Target, cyanophage baseplate Pam3 plug gp18 domain-containing protein: MQSKKRLDGERMEAIKFNDANDIVTKVVLDNVQYRIRLTWNAVGEFWTLHLWDNDKKPLCCNLKIVPNFPLLMNHHRPGIPSGELIVLTDLEKITRSSFSNGAASLIYVTEAEFYGETV

Starting nanobody binder, numbered sequentially along its chain: ELQLVESGGGLVQAGGSLTVSCAASGSMNQIRRMGWSRQAPGKERELVAEIKMPDRTVYADTVKGRFTISRDNAKNTLYLQMNSLKPEDTAMYYCAATLLKDILSKEYTYWGQGTQVTVSG

All structures and shifts in binding described here are computed predictions, and none has been checked by measurement.

## Mutant 1

What happens when the binder takes R33Y in CDR1 and K106M in CDR3?

Predicted binding is weaker, so the starting sequence remains the working design. Binder R33 hydrogen-bonds to target T118, while binder K106 rests against target V119 and pairs with its backbone. The mutant cannot be placed reliably on the target, leaving its contacts and the share of each replacement unknown.

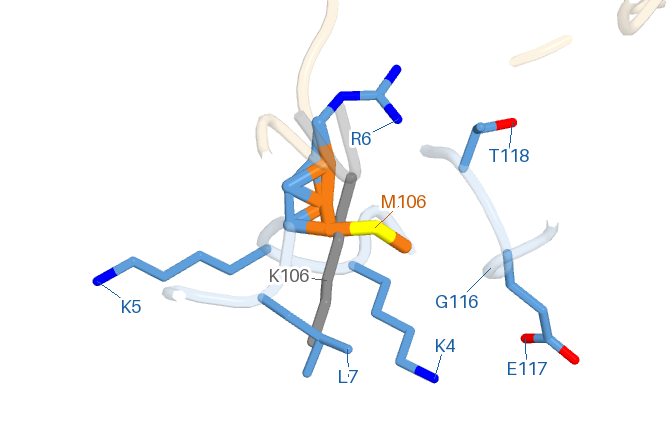
Binder K106M near target K5, R6 and T118, with the old side chain gray, the new one orange and target residues blue. These views use one predicted model apiece and draw its polar contacts as dashes; a bond that most other predictions lack is treated as absent in the text.

## Mutant 2

How do M53Y and R56K, both in CDR2, affect the design?

The mutant comes out behind in the prediction and is dropped. Binder M53 lies on a hydrophobic patch of target F69, P70 and M73, and binder R56 grazes target Y115. A rigid tyrosine may fit that patch less easily than a flexible methionine, but no dependable model of the complex emerges to show it.

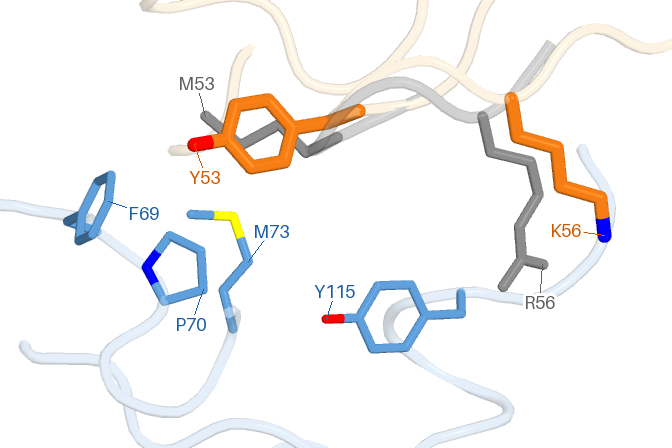
Binder M53Y and R56K with target F69, P70, M73 and Y115.

## Mutant 3

What follows from E50H in CDR2 together with Y108N in CDR3?

This pair is inferior by the score and is not kept. Both original residues meet target T118, the glutamate through a hydrogen bond and the tyrosine through packing. Changing both may loosen the hold on that loop, although the mutant's position is too uncertain to tell.

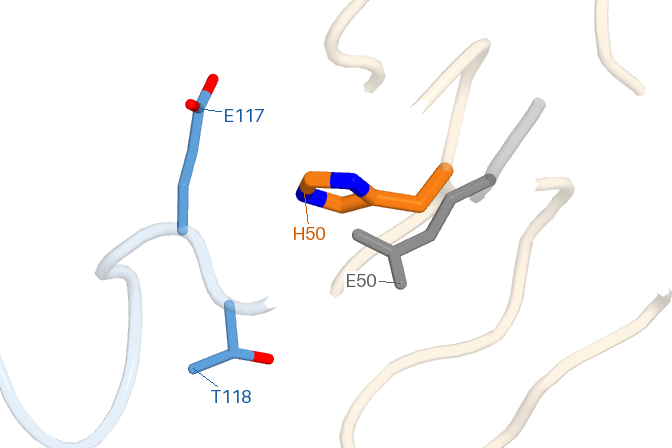
Binder E50H beside target E117 and T118.

## Mutant 4

What does shortening two CDR3 side chains, through L104A and K106G, do?

Predicted binding is about the same, and the working design stands. Binder G106 keeps the backbone hydrogen bond to target V119, which needs no side chain, and position 104 trades target M12 for E113.

The binder also shifts. Its Q30 gains a bond to target D90 and its L100 reaches target I86 and L88, while contacts with target P70, M73 and the E113 backbone are lost. These changes may roughly cancel.

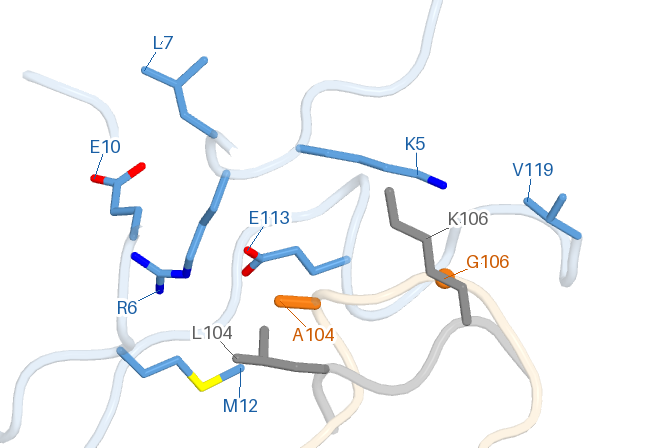
Binder L104A and K106G with target M12, E113 and V119.

## Mutant 5

How does the design respond to Q30R in CDR1 and I103V in CDR3?

It comes out ahead in the prediction, and both replacements enter the working design. Binder I103 touches target M12, I86, V109 and F114. The smaller valine keeps M12 and V109 and picks up L88, so it still offers a nonpolar side chain to the target's hydrophobic strands. Binder Q30 only brushes target P67 and N68, and R30 finds no stable partner here. A better fit of valine is plausible, but the two effects cannot be separated.

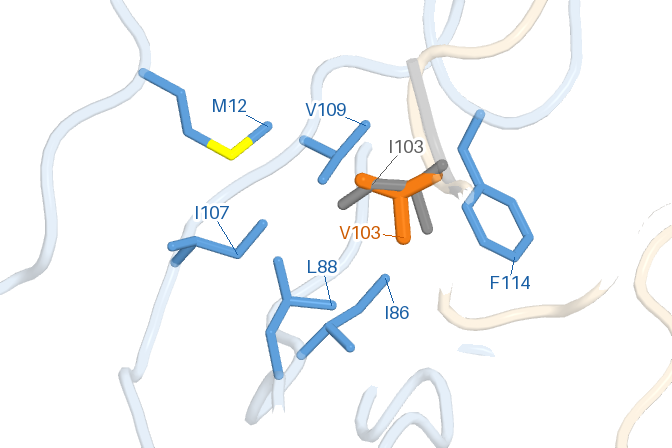
Binder I103V among target M12, I86, L88, V109 and F114.

## Mutant 6

What if two positive residues become hydrophobic, with R56V and K101L?

Predicted binding is far weaker, and neither is retained. In the working design, binder R56 leans on target Y115, while binder K101 in CDR3 touches target N68 and forms a salt bridge with D90. Leucine cannot form that bridge, and valine has little of arginine's reach. Either could matter, though the mutant yields no trustworthy structure.

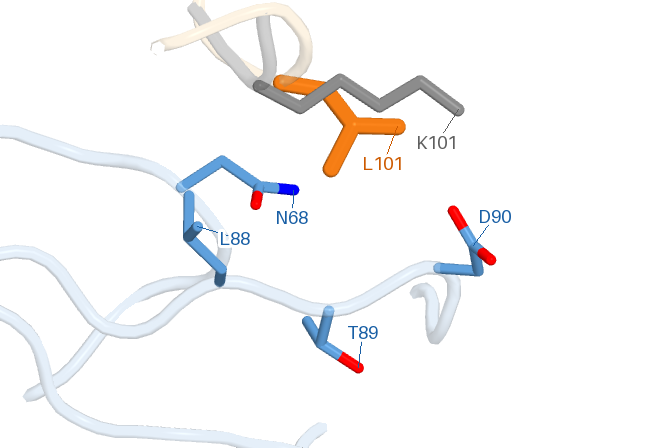
Binder K101L, laid onto the earlier design's pose, near target N68, L88, T89 and D90.

## Mutant 7

Where do R32P in CDR1 and L100I in CDR3 leave the design?

They leave it far behind in the prediction and are discarded. Binder R32 lies against target F114 and hydrogen-bonds to its backbone, and binder L100 nestles among target N68, F69, P70 and F114. The new contacts cannot be modelled with confidence. Proline cannot donate a hydrogen bond and isoleucine branches closer to the backbone, so both could disturb the fit around target F114.

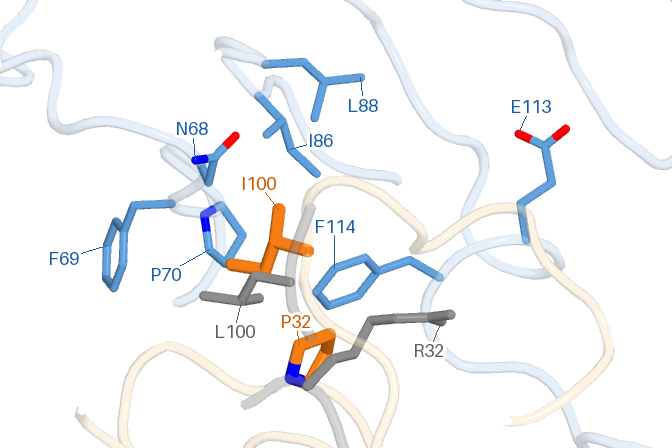
Binder L100I and R32P with target N68, F69, P70 and F114.

## Mutant 8

What is the effect of pairing R32Q with L104F?

The score is essentially level, so the working design is unchanged. Binder Q32 preserves both the packing and the backbone bond at target F114, suggesting that this contact needs no positive charge. Binder F104 keeps target M12 and E113 and exchanges K4 for R6, I107 and V109, while binder V103 loses target L88. The ring's wider reach brings no net gain in this pairing.

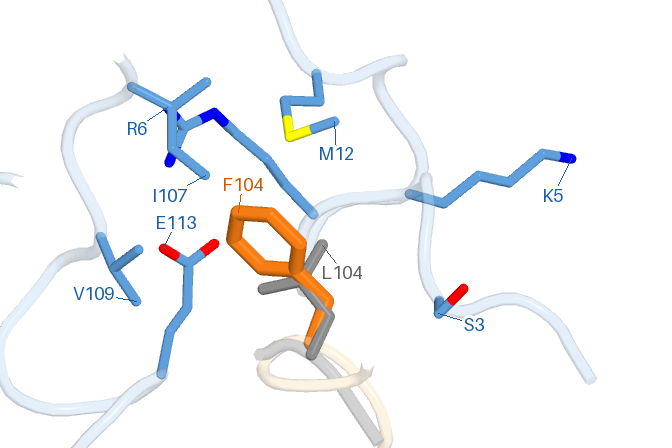
Binder L104F with target R6, M12, I107, V109 and E113.

## Mutant 9

How do the neighbouring CDR2 replacements M53A and P54D fare?

They are far inferior by the score and are set aside. Binder M53 covers target P70 and M73, and binder P54 also rests on that methionine. Alanine removes most of a nonpolar side chain, and aspartate brings a charge close to the hydrophobic patch. Both are plausible costs, but the mutant has no reliable placement to confirm them.

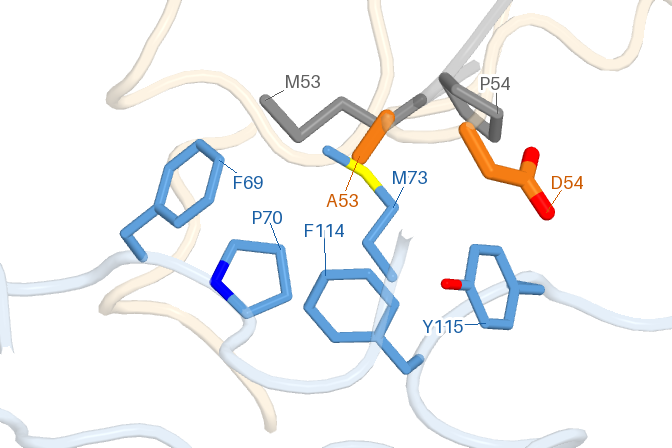
Binder M53A and P54D near target F69, P70, M73 and Y115.

## Mutant 10

What comes of two valines, R56V in CDR2 and E107V in CDR3?

Predicted binding is weaker, and the working design stays. Binder R56 gives up its packing against target Y115, binder E107 loses a faint touch on target V119, and neither valine finds a lasting partner. The binder shifts, losing its R32 bond to target F114 and some packing at target T118 and N68. Binder R56 may therefore help hold the orientation, though it is not changed alone.

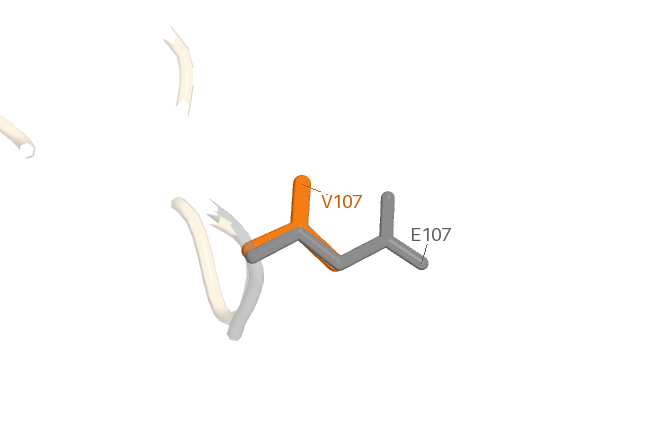
Binder E107V, with the old binder laid onto the new pose and no target residue close enough to draw.

## Mutant 11

What do R32H and P54K do together?

Predicted binding is stronger, and this mutant becomes the working design. Binder H32 retains the packing and backbone bond at target F114. Binder K54 still lies on target M73, but now also bonds to its backbone and reaches target Y115. Lysine seems suited to this spot because it combines a nonpolar stem with a tip that donates hydrogen bonds.

As the binder repositions, its K52, M53 and L104 gain packing against target Y115, F114 and L88, respectively. Its R33 releases target T118 and its V103 leaves target V109. The benefit may come from the whole rearrangement.

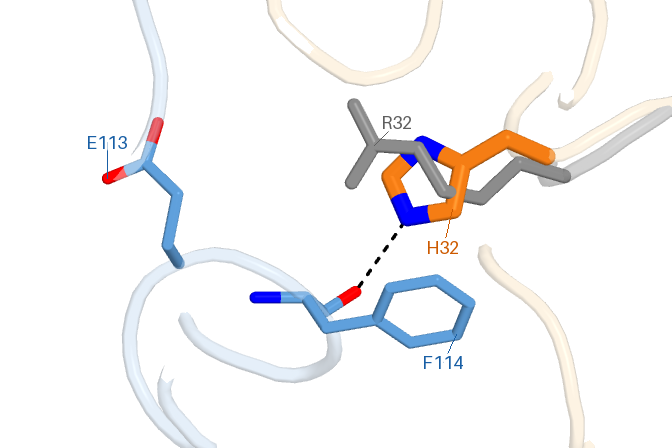
Binder R32H beside target E113 and F114.

## Mutant 12

How does N29D in CDR1, combined with K52R in CDR2, compare?

The mutant is superior by the score, and both replacements are carried forward. Binder K52 rests on target Y115 and bonds to the G116 backbone. Arginine packs against both of those residues and bonds to the backbone of target E113 instead. Binder position 29 only skims target F69 in either form. The contacts point toward arginine's broader tip as the cause, without excluding a contribution from aspartate.

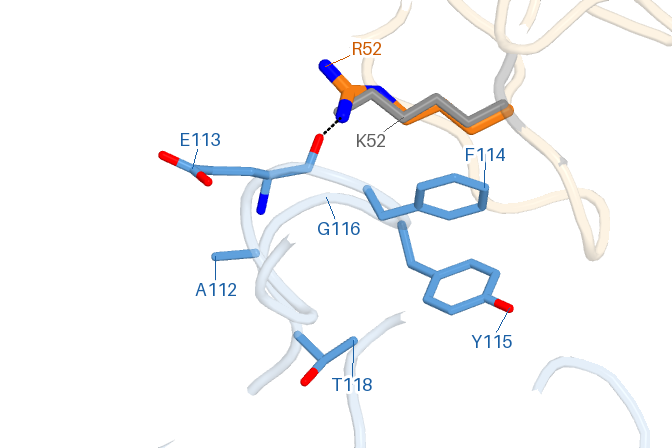
Binder K52R with target E113, F114, Y115 and G116.

## Mutant 13

What results from H32L and E107W?

The mutant falls far behind in the prediction and is rejected. Binder L32 still touches target F114 but cannot make histidine's hydrogen bond to its backbone. Binder position 107 has no steady partner before or after. New packing by binder M53 on target Y115 and binder V103 on target V109 does not compensate. The lost bond is the likeliest visible cause, though tryptophan could carry a cost of its own.

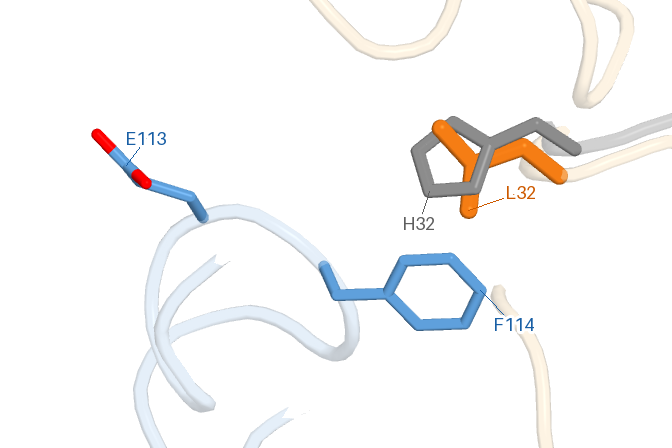
Binder H32L next to target E113 and F114.

## Mutant 14

How does the working design take K54I and L104Y?

Predicted binding becomes weaker, so neither is adopted. Binder K54 by now hydrogen-bonds to both target H76 and the M73 backbone, whereas isoleucine keeps only the packing against target Y115. Binder Y104 leaves target L88, keeps I107, and adds E10, R11, V109 and a bond to the M12 backbone. Those additions apparently fail to offset the losses.

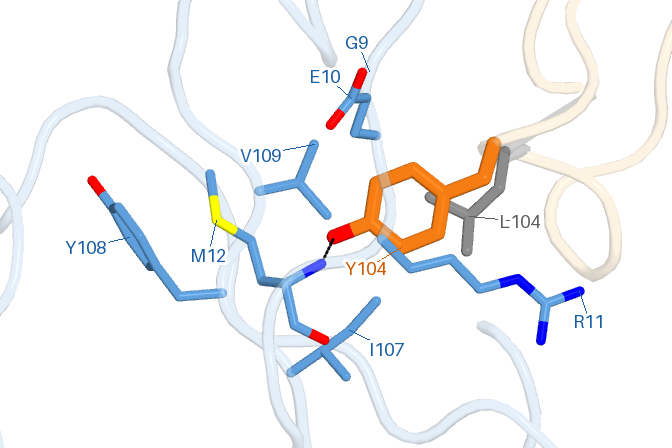
Binder L104Y among target E10, R11, M12, I107 and V109.

## Mutant 15

What happens when two CDR3 leucines change, through L100V and L104I?

The prediction is roughly a tie, and the working design keeps its leucines. Binder V100 retains target P70 but exchanges F69 and F114 for N68 and I86. Binder I104 retains target L88 and swaps I107 for M12. Elsewhere, binder R30 meets target F69, binder K101 bridges to target D90, and binder V103 loses target L88. This surface seems to accept more than one arrangement of aliphatic side chains.

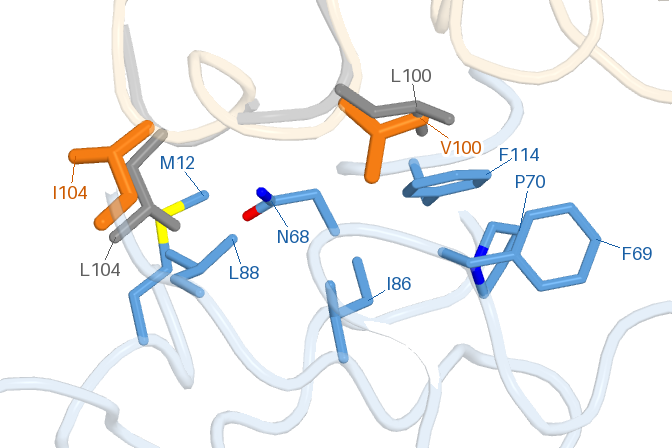
Binder L100V and L104I with target M12, N68, P70, I86 and L88.

## Mutant 16

What is the outcome of R56V alongside V103Y?

By the score it is far inferior, and the mutant goes no further. In the working design, binder R56 forms a salt bridge with target E111 and lies along Y115, while binder V103 fits against target L88 and F114. Valine at 56 cannot pair with a charge, and tyrosine may be too bulky at 103. Both explanations are tentative, since no convincing complex is found.

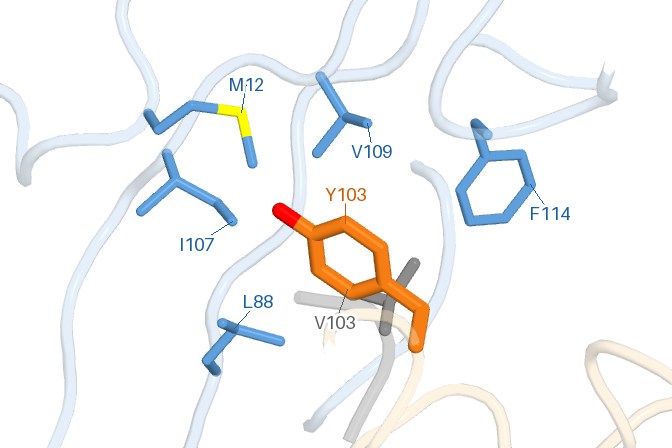
Binder V103Y near target M12, L88, V109 and F114.

## Mutant 17

Which way do R52L and K101Y move the prediction?

Predicted binding is much weaker, leaving the working design as it is. Binder L52 keeps target Y115 but loses G116 and the bond to the E113 backbone, and binder K54 loses its bond to target H76. Binder Y101 extends beyond target N68 to K4, T89 and D90, with hydrogen bonds to D90 and R6. The CDR2 bonds may be worth more than these new contacts.

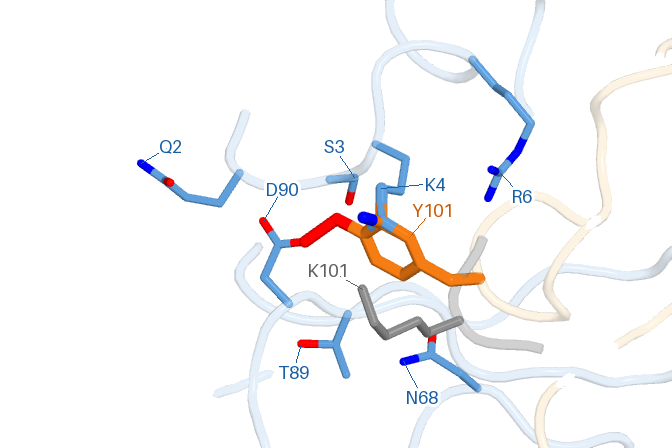
Binder K101Y with target K4, R6, N68, T89 and D90.

## Mutant 18

What do L100Q and K106E in CDR3 bring?

The pair comes out far behind in the prediction and is left out. Binder L100 sits against target F69, P70 and F114, whereas glutamine makes only glancing contacts nearby. Binder position 106 moves from grazing target R6 to resting on K5, and binder M53 gains target Y115. A polar amide probably suits the hydrophobic patch poorly, although the charge reversal may also contribute.

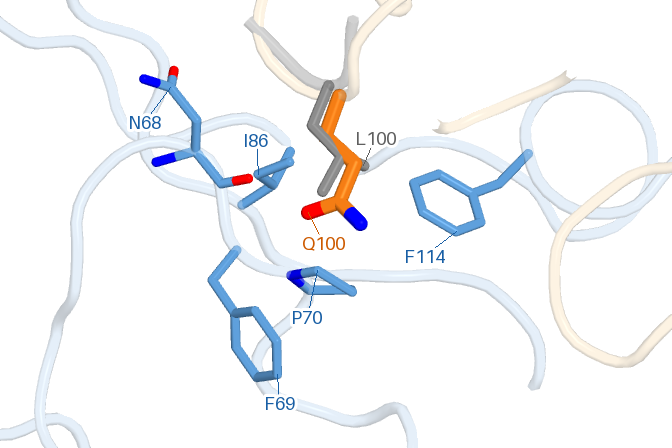
Binder L100Q among target N68, F69, P70, I86 and F114.

## Mutant 19

How does a mutant carrying K54L and V103S perform?

It is inferior by the score and is not taken up. Binder L54 preserves packing against target M73 and Y115 but lacks lysine's hydrogen bonds. Binder S103 keeps target F114 and loses L88. Binder M53, L100 and L104 gain target Y115, N68 and V109, respectively, yet this appears too little to replace the polar bonds at 54 and the nonpolar contact at 103.

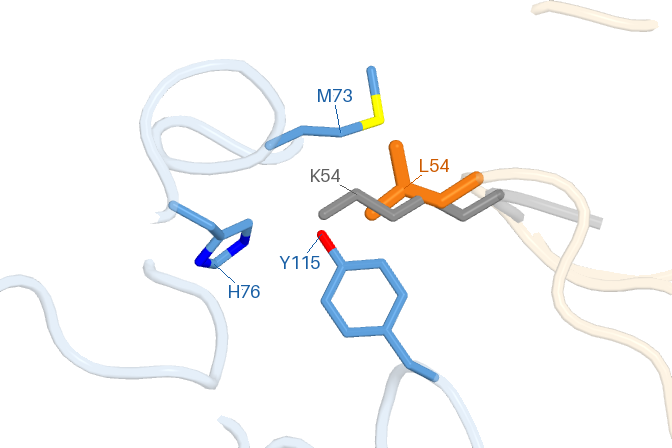
Binder K54L beside target M73, H76 and Y115.

## What the target favors

The best design is mutant 12, which carries N29D, Q30R, R32H, K52R, P54K and I103V. Its predicted binding is far stronger than that of the starting nanobody, and its interface is modelled with confidence.

Final sequence: ELQLVESGGGLVQAGGSLTVSCAASGSMDRIHRMGWSRQAPGKERELVAEIRMKDRTVYADTVKGRFTISRDNAKNTLYLQMNSLKPEDTAMYYCAATLLKDVLSKEYTYWGQGTQVTVSG

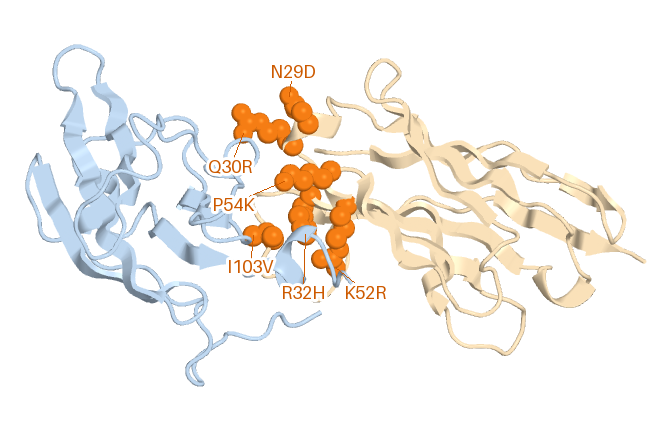
The whole final complex, with the target pale blue, the binder pale orange and side chains that differ from the start as orange spheres.

The predictions favor a hydrophobic center of moderately sized side chains. Binder M53 and L100 together cover target F69, P70, M73 and F114, while binder V103 and L104 extend that cover to target L88 and I107. Position 104 appears the most tolerant, since mutants with alanine, phenylalanine or isoleucine there hold level.

Around this center, the predictions favor hydrogen-bond donors that reach the target's backbone: binder H32 to target F114, binder R52 to target E113, and binder K54 to target M73, with a further bond to H76. Binder R56 adds a salt bridge to target E111, and the long side chains at 52, 54 and 56 all lie against target Y115. In the final model, binder R30 also bonds to the backbone of target P67, and binder K101 touches target N68.

Because the replacements come in pairs, lessons about single positions remain inferences. The predictions disfavor mutants that put nonpolar residues at binder 32, 52, 54 or 56, polar ones at 100 or 103, alanine or tyrosine at 53, aspartate at 54, or leucine or tyrosine at 101. They favor keeping the central packing and the surrounding hydrogen bonds together over trading either for extra contacts at the edge.